# A nanobody against a Fusobacterium cofactor biosynthesis protein

The target is a Fusobacterium protein containing a dinitrogenase iron-molybdenum cofactor biosynthesis domain, and its sequence may represent only one domain of the protein. The site spans a strand surface (F26 and Q38 to I40), nearby loops (including D11, V13 and N90) and helix residues such as K58 and E92, all belonging to the target.

Target sequence: MKKVVAFPTRDGVNIEKHFGHSDKFFICVIENGVVSAQGITEELEKAHGAAAKLLKEKDVNVVITGHIASTVFEAIKNNGAEIIFGAEGNIEDAIKAYIQGTIVCKGKEEYVHHYTDHSHGECCKAK

Starting nanobody: QVQLQESGGGLVQPGGSLRLSCAASGTDIGDSTLGWYRQAPGKERELVASIFTSGRMVYAESVEGRFTISRDNVKNTLYLQMNSLKPEDTAMYYCRDFDTDSWGQGTQVTVSS

Co-folded model of the target and the binder:
Amino acid sequence: MKKVVAFPTRDGVNIEKHFGHSDKFFICVIENGVVSAQGITEELEKAHGAAAKLLKEKDVNVVITGHIASTVFEAIKNNGAEIIFGAEGNIEDAIKAYIQGTIVCKGKEEYVHHYTDHSHGECCKAK
Amino acid sequence: QVQLQESGGGLVQPGGSLRLSCAASGTDIGDSTLGWYRQAPGKERELVASIFTSGRMVYAESVEGRFTISRDNVKNTLYLQMNSLKPEDTAMYYCRDFDTDSWGQGTQVTVSS
């Protein structure tokens, strides 16, 4: 089974703790438990939706990230990609954990963050 | 104390090649994730290539297929082979040790006709 896996990053080596702080992706292609290709994307355009657009252009199937804004999460889901939350640290270690099936997807409630336009903050009625 | 020193930069015509070296001391480069960055005048420093402790090599799209990162653990030296050089590759090139967050002082690469 072929998977195209992306990690949000700035330094090209570590997963960004917050997806929105990344300016590029580390992308690898995993086929039958082996990495067959990898690369670093160009820096994201400073435009709304640029991350989801780039991920779609690169045919990304899986995004492995830390924290993420709900609007970005939904855009990536709409591309048809799987999302694993709460990852951190060196991308090499995360690749190994993903291939071995030991990577842990943390809770959506803790790692997917809603933004609201209300001056008083978040919508506290969300489930 | 980790020290990194780049060399091998210079003036080259478009289409030419250069090999950059980064001599390391105070660390075994085989135990570190390492990389090359570059900075053109008026631009931010950008990642060019990295090599992980596993030997996994990763390249920026702009240099894929033209540049090759490698290391020699016996000489404790990181390399960047740069082929098919373009004027856009003109920059100061730096090596970095990601585990110690150490940088070299840089070596200038100038590609002009």
């Amino acid at each position: 089974m072929k998977k195209v896996v992306a990690f949000p990053t700035r330094d090209g080596v570590n997963i960004e703790k917050h997806f929105g702080h990344s300016d590029k992706f580390f992308i690898c292609v995993i086929e039958n438990g082996v990495v067959s290709a990898q690369g670093i994307t160009e820096e994201l355009e400073k435009a709304h939706g640029a991350a989801a657009k780039l991920l779609k252009e690169k045919d990304v199937n899986v995004v492995i990230t830390g924290h993420i804004a709900s609007t970005v999460f939904e855009a990536i889901k709409n591309n048809g990609a799987e999302i694993i939350f709460g990852a951190e640290g060196n991308i090499e270690d995360a690749i190994k954990a993903y291939i071995q099936g030991t990577i842990v997807c943390k809770g959506k409630e803790e790692y997917v963050h809603h933004y609201t336009d209300h001056s008083h903050g978040e919508c506290c009625k969300a489930k | 104390q980790v020290q990194l020193q780049e060399s091998g930069g210079g003036l080259v015509q478009p289409g030419g090649s250069l090999r950059l070296s980064c001599a390391a001391s105070g660390t075994d480069i085989g135990d570190s994730t390492l990389g090359w960055y570059r900075q053109a005048p008026g631009k931010e420093r950008e990642l060019v290539a990295s090599i992980f402790t596993s030997g996994r090599m990763v390249y920026a799209e702009s240099v894929e297929g033209r540049f090759t990162i490698s290391r020699d653990n016996v000489k404790n030296t990181l390399y960047l082979q740069m082929n098919s050089l373009k004027p856009e590759d003109t920059a100061m090139y730096y090596c970095r040790d990601f585990d110690t967050d150490s940088w070299g002082q840089g070596t200038q690469v100038t590609v002009s006709s």

Residues are numbered sequentially along each chain, without an antibody numbering scheme. All structures and outcomes here are computed, and none has been checked by experiment. Every swap is in the nanobody, and each design is compared with the parent, the best design up to that point.

## CDR1 and CDR2 beside the target's V13 and E92

What happens when T33R replaces the CDR1 threonine resting on the target's V13? The design ranks worse, and the parent stays. No reliable pose emerges, perhaps because a long, charged side chain fits poorly against a small hydrophobic one.

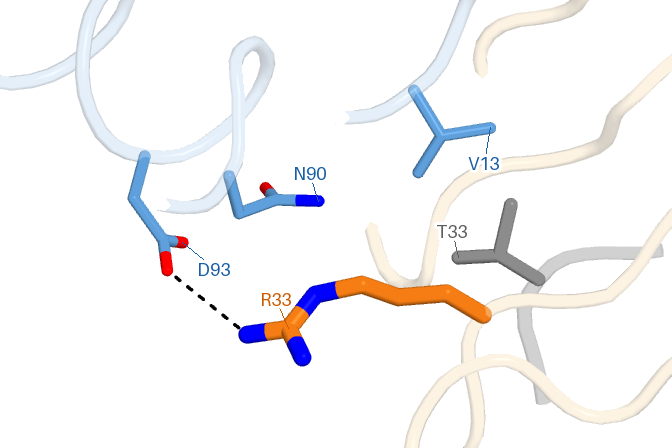
T33R near the target's V13, N90 and D93, with the old side chain gray, the new one orange and target residues blue. Only one of the repeated predictions is pictured each time, with dashes for its possible hydrogen bonds; some don't hold up in repeat predictions, and the text doesn't count them.

The binder's R56, in CDR2, lies against the target's V35, Q38 and E92, hydrogen bonding to Q38 and forming a salt bridge with E92. How does R56D fare? It is predicted to be deleterious, and the complex becomes uncertain. Aspartate probably falls short of these partners while bringing negative charge toward E92.

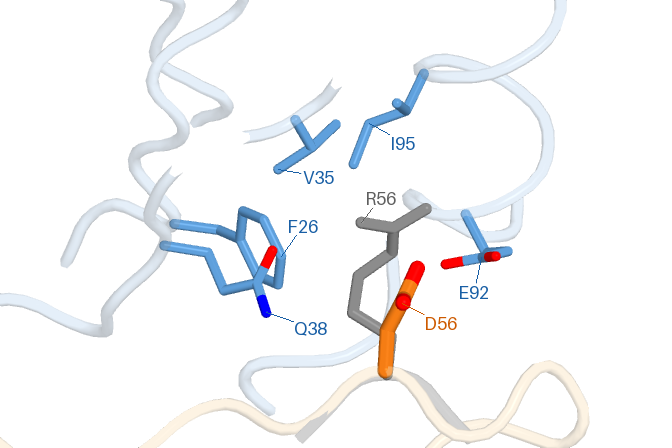
R56D laid onto the parent's pose, with the target's F26, V35, Q38, E92 and I95.

## The strand edge and its surroundings

What does M57P/F98Y do, given that M57 makes a backbone hydrogen bond to the target's Q38 and F98, in CDR3, sits on the target's D11 and V13? The pair ranks far better and becomes the parent. P57 keeps the backbone bond, while Y98 keeps the packing and adds a hydrogen bond to the backbone of D11. Proline may stiffen CDR2 and the new hydroxyl may anchor CDR3, but this design cannot divide the credit.

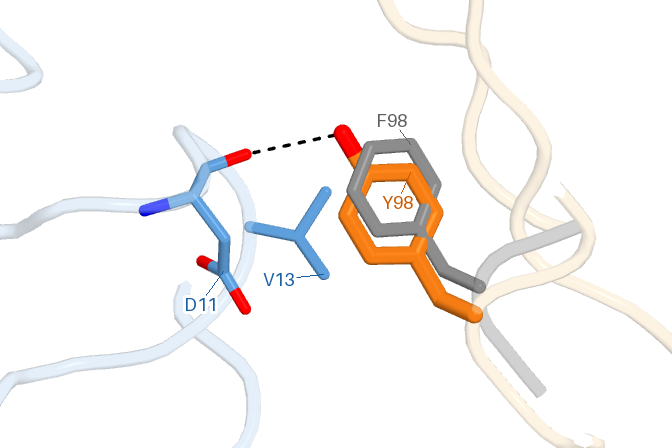
F98Y beside the target's D11 and V13.

The binder's Y59 pairs backbone to backbone with the target's I40. Does Y59H make a difference? It is predicted to be beneficial and is carried forward. H59 makes the same backbone bond and no new contact, so the contacts leave the gain unexplained.

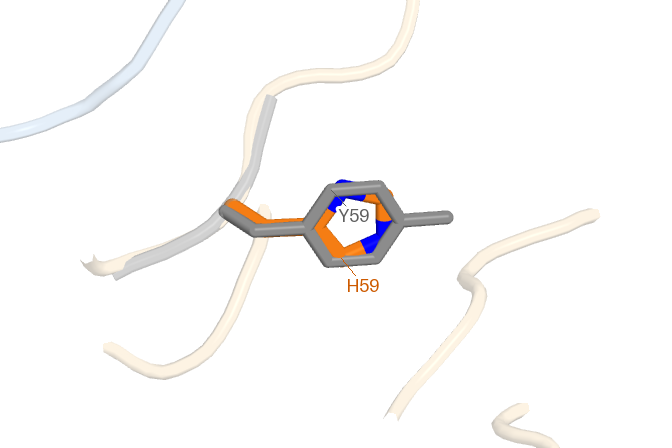
Y59H, with no target residue close enough to be drawn.

How does P57T affect a position that meets the target's Q38 through its backbone? The design ranks far worse. T57 retains the bond, although the binder's E61 comes away from the target's T41. That small change hardly explains the drop, which may instead reflect the loss of proline's restraint on the backbone.

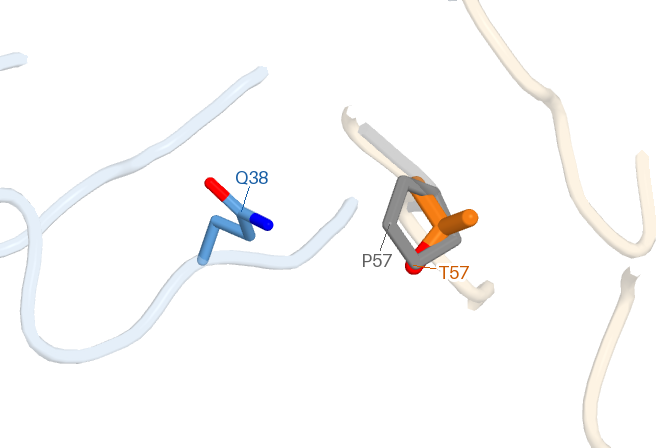
P57T next to the target's Q38.

## Around the target's V13 and F26

The parent now carries M57P/Y59H/F98Y, and its T33 still touches the target's V13. What does T33R do in this setting? It is predicted to be strongly deleterious, again without a dependable pose. Arginine fares poorly in both backgrounds, which suggests that this spot has little room for bulk or charge.

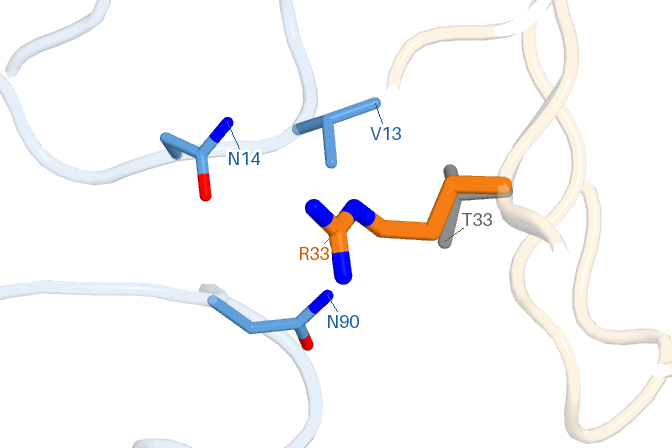
T33R laid onto the parent's pose, near the target's V13, N14 and N90.

And R56M, which removes the arginine that touches the target's V35, hydrogen bonds to Q38 and pairs with the charge of E92? This design ranks better and takes over as the parent. M56 gives up the polar bonds and V35, still lies along Q38 and E92, and now reaches the target's F26. Nonpolar packing against that ring appears to be worth more than the salt bridge, whose partners may be nearly as well served by water.

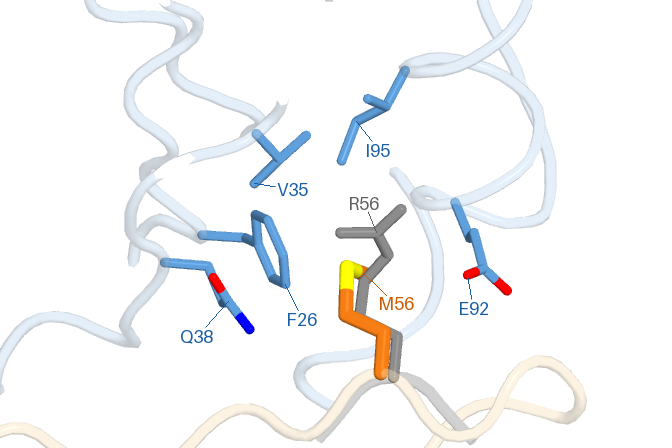
R56M among the target's F26, V35, Q38, E92 and I95.

## The target's D11 loop and E92

The binder's Y98 covers the target's D11 and V13 and hydrogen bonds to the D11 backbone. What follows from Y98N? The design ranks far worse. N98 only grazes V13, and although the binder's framework residue Y37 picks up a bond to the D11 backbone, this does not compensate. Asparagine is probably too short to stand in for the ring.

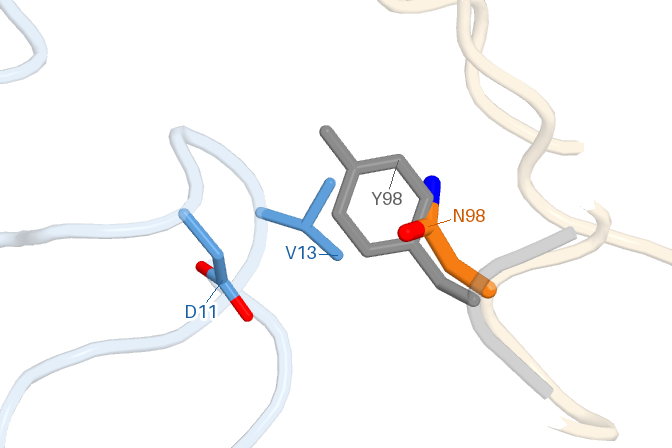
Y98N beside the target's D11 and V13.

What about T33V/S54N, where T33 rests on the target's V13 and S54 hydrogen bonds to the target's E92? Together they are predicted to be deleterious. The nanobody adopts a different pose, with V33 on the target's F26, Q38 and G39 and N54 on the target's A37. Losing the bond to E92 could encourage the move, but neither swap can be singled out.

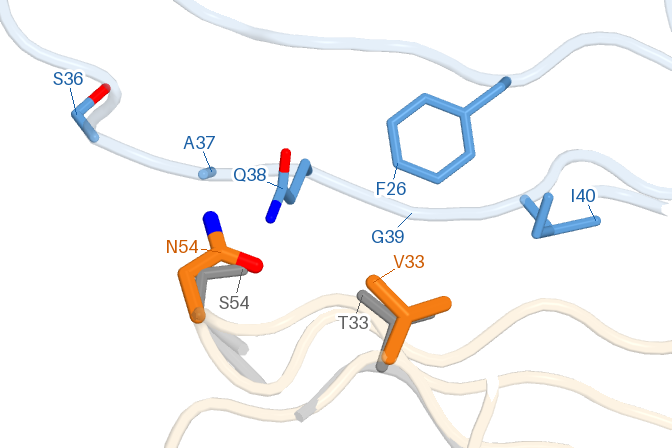
T33V/S54N with the old binder laid onto the new pose, near the target's F26 and S36 to I40.

How does S54A fare, taking away only the hydroxyl that bonds to the target's E92? It ranks far worse. A54 has hardly any contact with the glutamate. Since the two side chains are close in size, the missing hydrogen bond is the likely cause.

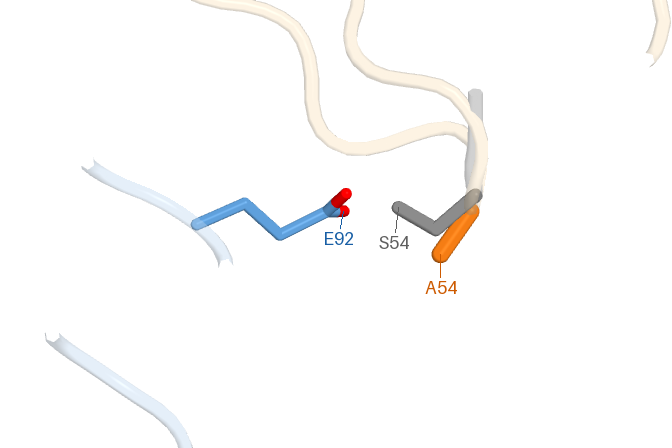
S54A facing the target's E92.

Y98F also removes a hydroxyl, from the ring that lies on the target's D11 and V13 and bonds to the D11 backbone. What is the result? The swap is predicted to be strongly deleterious. F98 keeps the packing but loses the bond. Farther away, the binder's H59 loses its backbone pairing with the target's I40, and the binder's E61 its salt bridge with the target's K58. The hydroxyl seems to help seat the whole nanobody, so it probably contributed to the gain from M57P/F98Y.

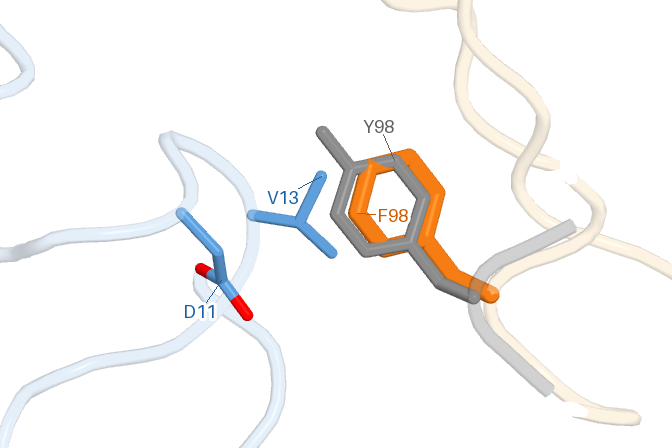
Y98F beside the target's D11 and V13.

What happens when S54H/Y98N changes both the serine bonded to the target's E92 and the tyrosine on the target's D11 and V13? The design ranks far worse, and its placement is uncertain. Y98N alone is already costly but still yields a pose, so histidine may add a further misfit beside E92.

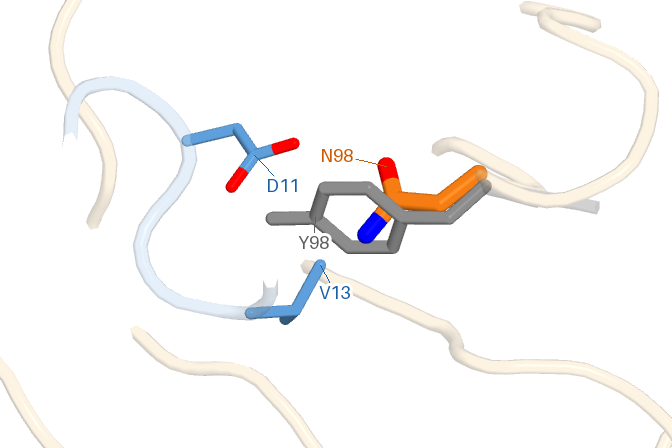
The Y98N swap of S54H/Y98N laid onto the parent's pose, with the target's D11 and V13.

## The patch around the target's F26

The binder's M56 lies against the target's F26, Q38 and E92. How does M56L, another hydrophobic residue, compare? It ranks far below the parent. L56 touches only Q38, suggesting that a shorter, branched side chain cannot follow methionine's path to F26 and E92.

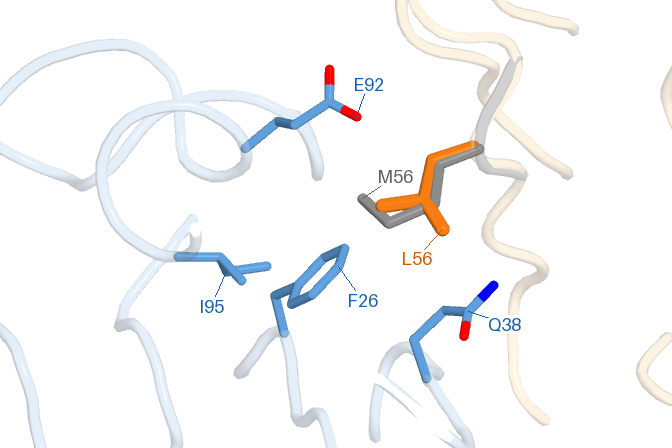
M56L among the target's F26, Q38, E92 and I95.

What does F52L/H59Y do, when F52 nestles among the target's V13, F26, N90 and E92 and H59 pairs with the backbone of the target's I40? The combination is predicted to be strongly deleterious and gives no trustworthy pose. Tyrosine at 59 was compatible with a pose in earlier parents, so suspicion falls on F52L, though this design does not isolate it.

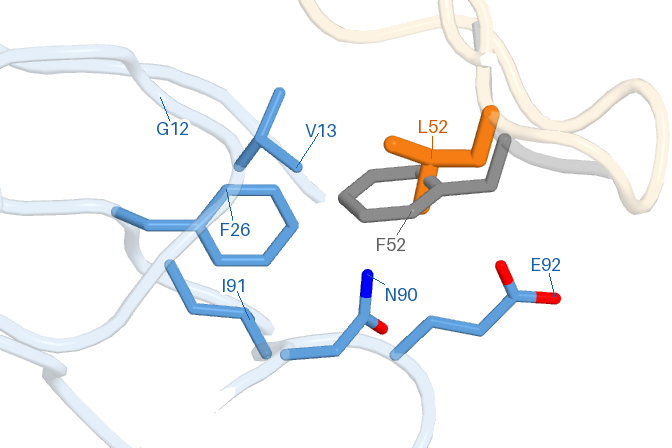
The F52L swap of F52L/H59Y near the target's G12, V13, F26, N90, I91 and E92.

The binder's S50 only brushes the target's D11 and V13, while F52 sits among V13, F26, N90 and E92. How is S50R/F52R received? It ranks far worse, with no settled pose. Despite the acidic residues nearby, the arginines probably crowd a partly hydrophobic surface and put charge where it is hard to hydrate. Their separate effects are unknown.

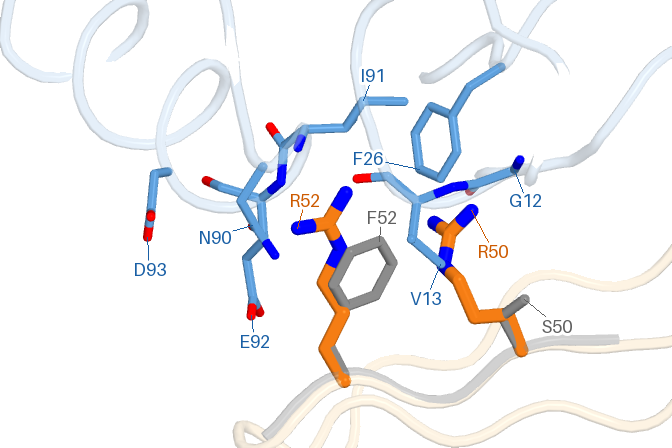
S50R/F52R laid onto the parent's pose, with the target's G12, V13, F26 and N90 to D93.

What about F52L alone, replacing the ring that meets the target's V13, F26, N90 and E92? This too is predicted to be strongly deleterious, and the pose is again uncertain. The swap is therefore enough to account for the F52L/H59Y result. Leucine is hydrophobic but probably lacks the broad, flat surface needed to span these residues.

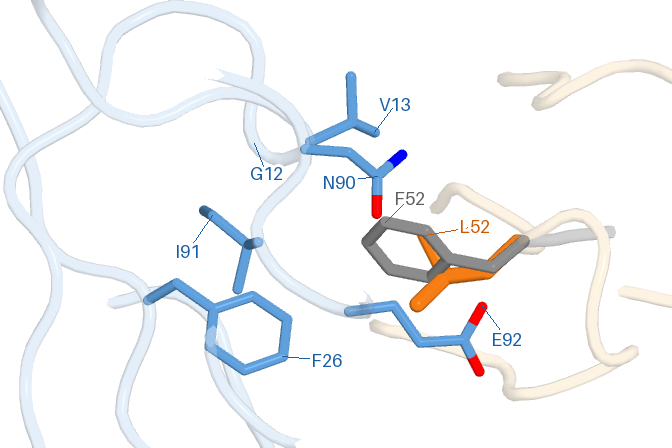
F52L laid onto the parent's pose, with the target's G12, V13, F26, N90, I91 and E92.

## The margins of the site

How does Y98M fare in place of the tyrosine that lies on the target's D11 and V13 and bonds to the D11 backbone? It ranks far worse, and no reliable complex is predicted. Methionine has neither ring nor hydroxyl, and the variants at this position together suggest that both matter.

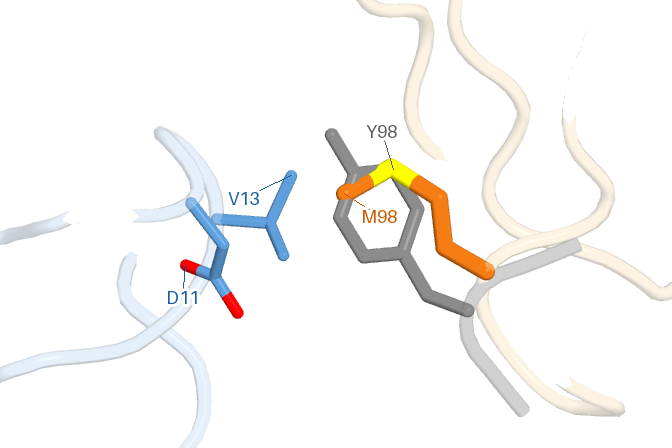
Y98M near the target's D11 and V13.

The binder's P57 makes its backbone hydrogen bond to the target's Q38. What does P57V change? The swap is predicted to be strongly deleterious. V57 keeps that bond, but the binder's H59 and E61 both lose their backbone pairing with the target's I40, and E61 loses its salt bridge with the target's K58. As with threonine, the likely explanation is that proline holds this stretch in a more suitable shape.

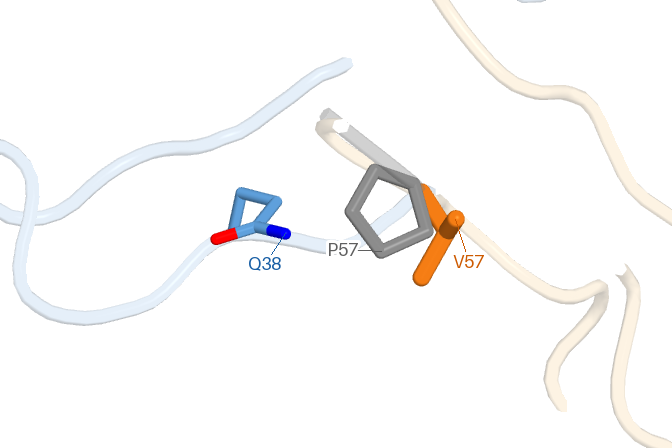
P57V next to the target's Q38.

What comes of T53M/S54Y, where T53 scarcely reaches the target's E92 and S54 hydrogen bonds to it? The design ranks far worse and has no dependable pose. Tyrosine keeps a hydroxyl but would hold it much farther out, probably beyond a good bonding position. The part played by M53 cannot be separated.

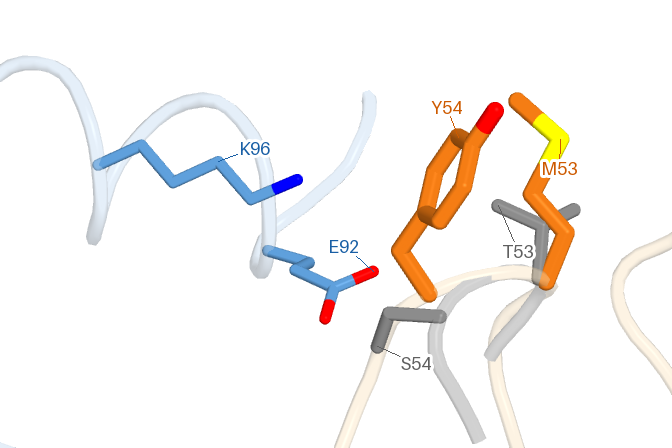
T53M/S54Y laid onto the parent's pose, near the target's E92 and K96.

## The whole interface

The best design overall carries R56M/M57P/Y59H/F98Y. It ranks far better than the starting nanobody, and its interface is predicted with confidence.

Final nanobody: QVQLQESGGGLVQPGGSLRLSCAASGTDIGDSTLGWYRQAPGKERELVASIFTSGMPVHAESVEGRFTISRDNVKNTLYLQMNSLKPEDTAMYYCRDYDTDSWGQGTQVTVSS

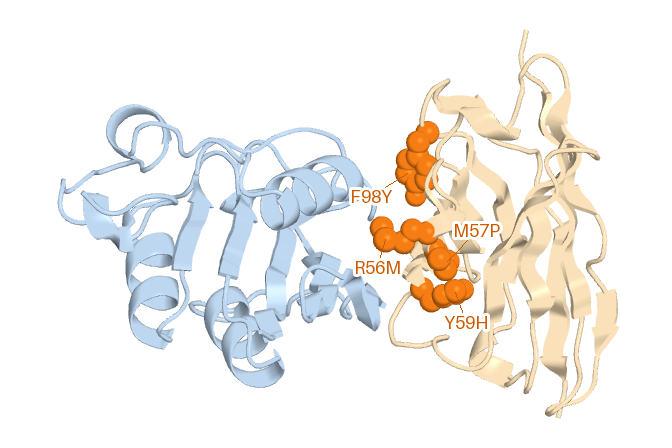
The final complex, with the target pale blue, the binder pale orange and the side chains that differ from the start shown as orange spheres.

What does this target want from a binder? The predictions favor a hydrophobic center, with the binder's aromatic F52 spanning the target's V13, F26, N90 and E92, and a long, unbranched M56 reaching F26. On either side they favor well-placed hydroxyls: the binder's small S54 for the target's E92, and Y98 for the D11 backbone, with its ring against V13. The compact T33 also rests on the target's V13.

Along the strand edge, the predictions favor backbone pairing, with the binder's P57 meeting the target's Q38 and its H59 and E61 meeting I40. Proline probably helps by fixing the shape, while the preference for histidine is unexplained. The binder's L47 and V58 pack against the target's I40, and E61 pairs with the target's K58 despite lying near the like-charged E42, though none of those binder positions was varied.

The predictions argue against arginine at binder position 33, aspartate or leucine at 56, threonine or valine at 57, shrinking F52, and removing the hydroxyl from S54 or Y98. Although the site is ringed by acidic residues, no added arginine helps, and the modelled interface gains from close packing and precisely placed hydrogen bonds.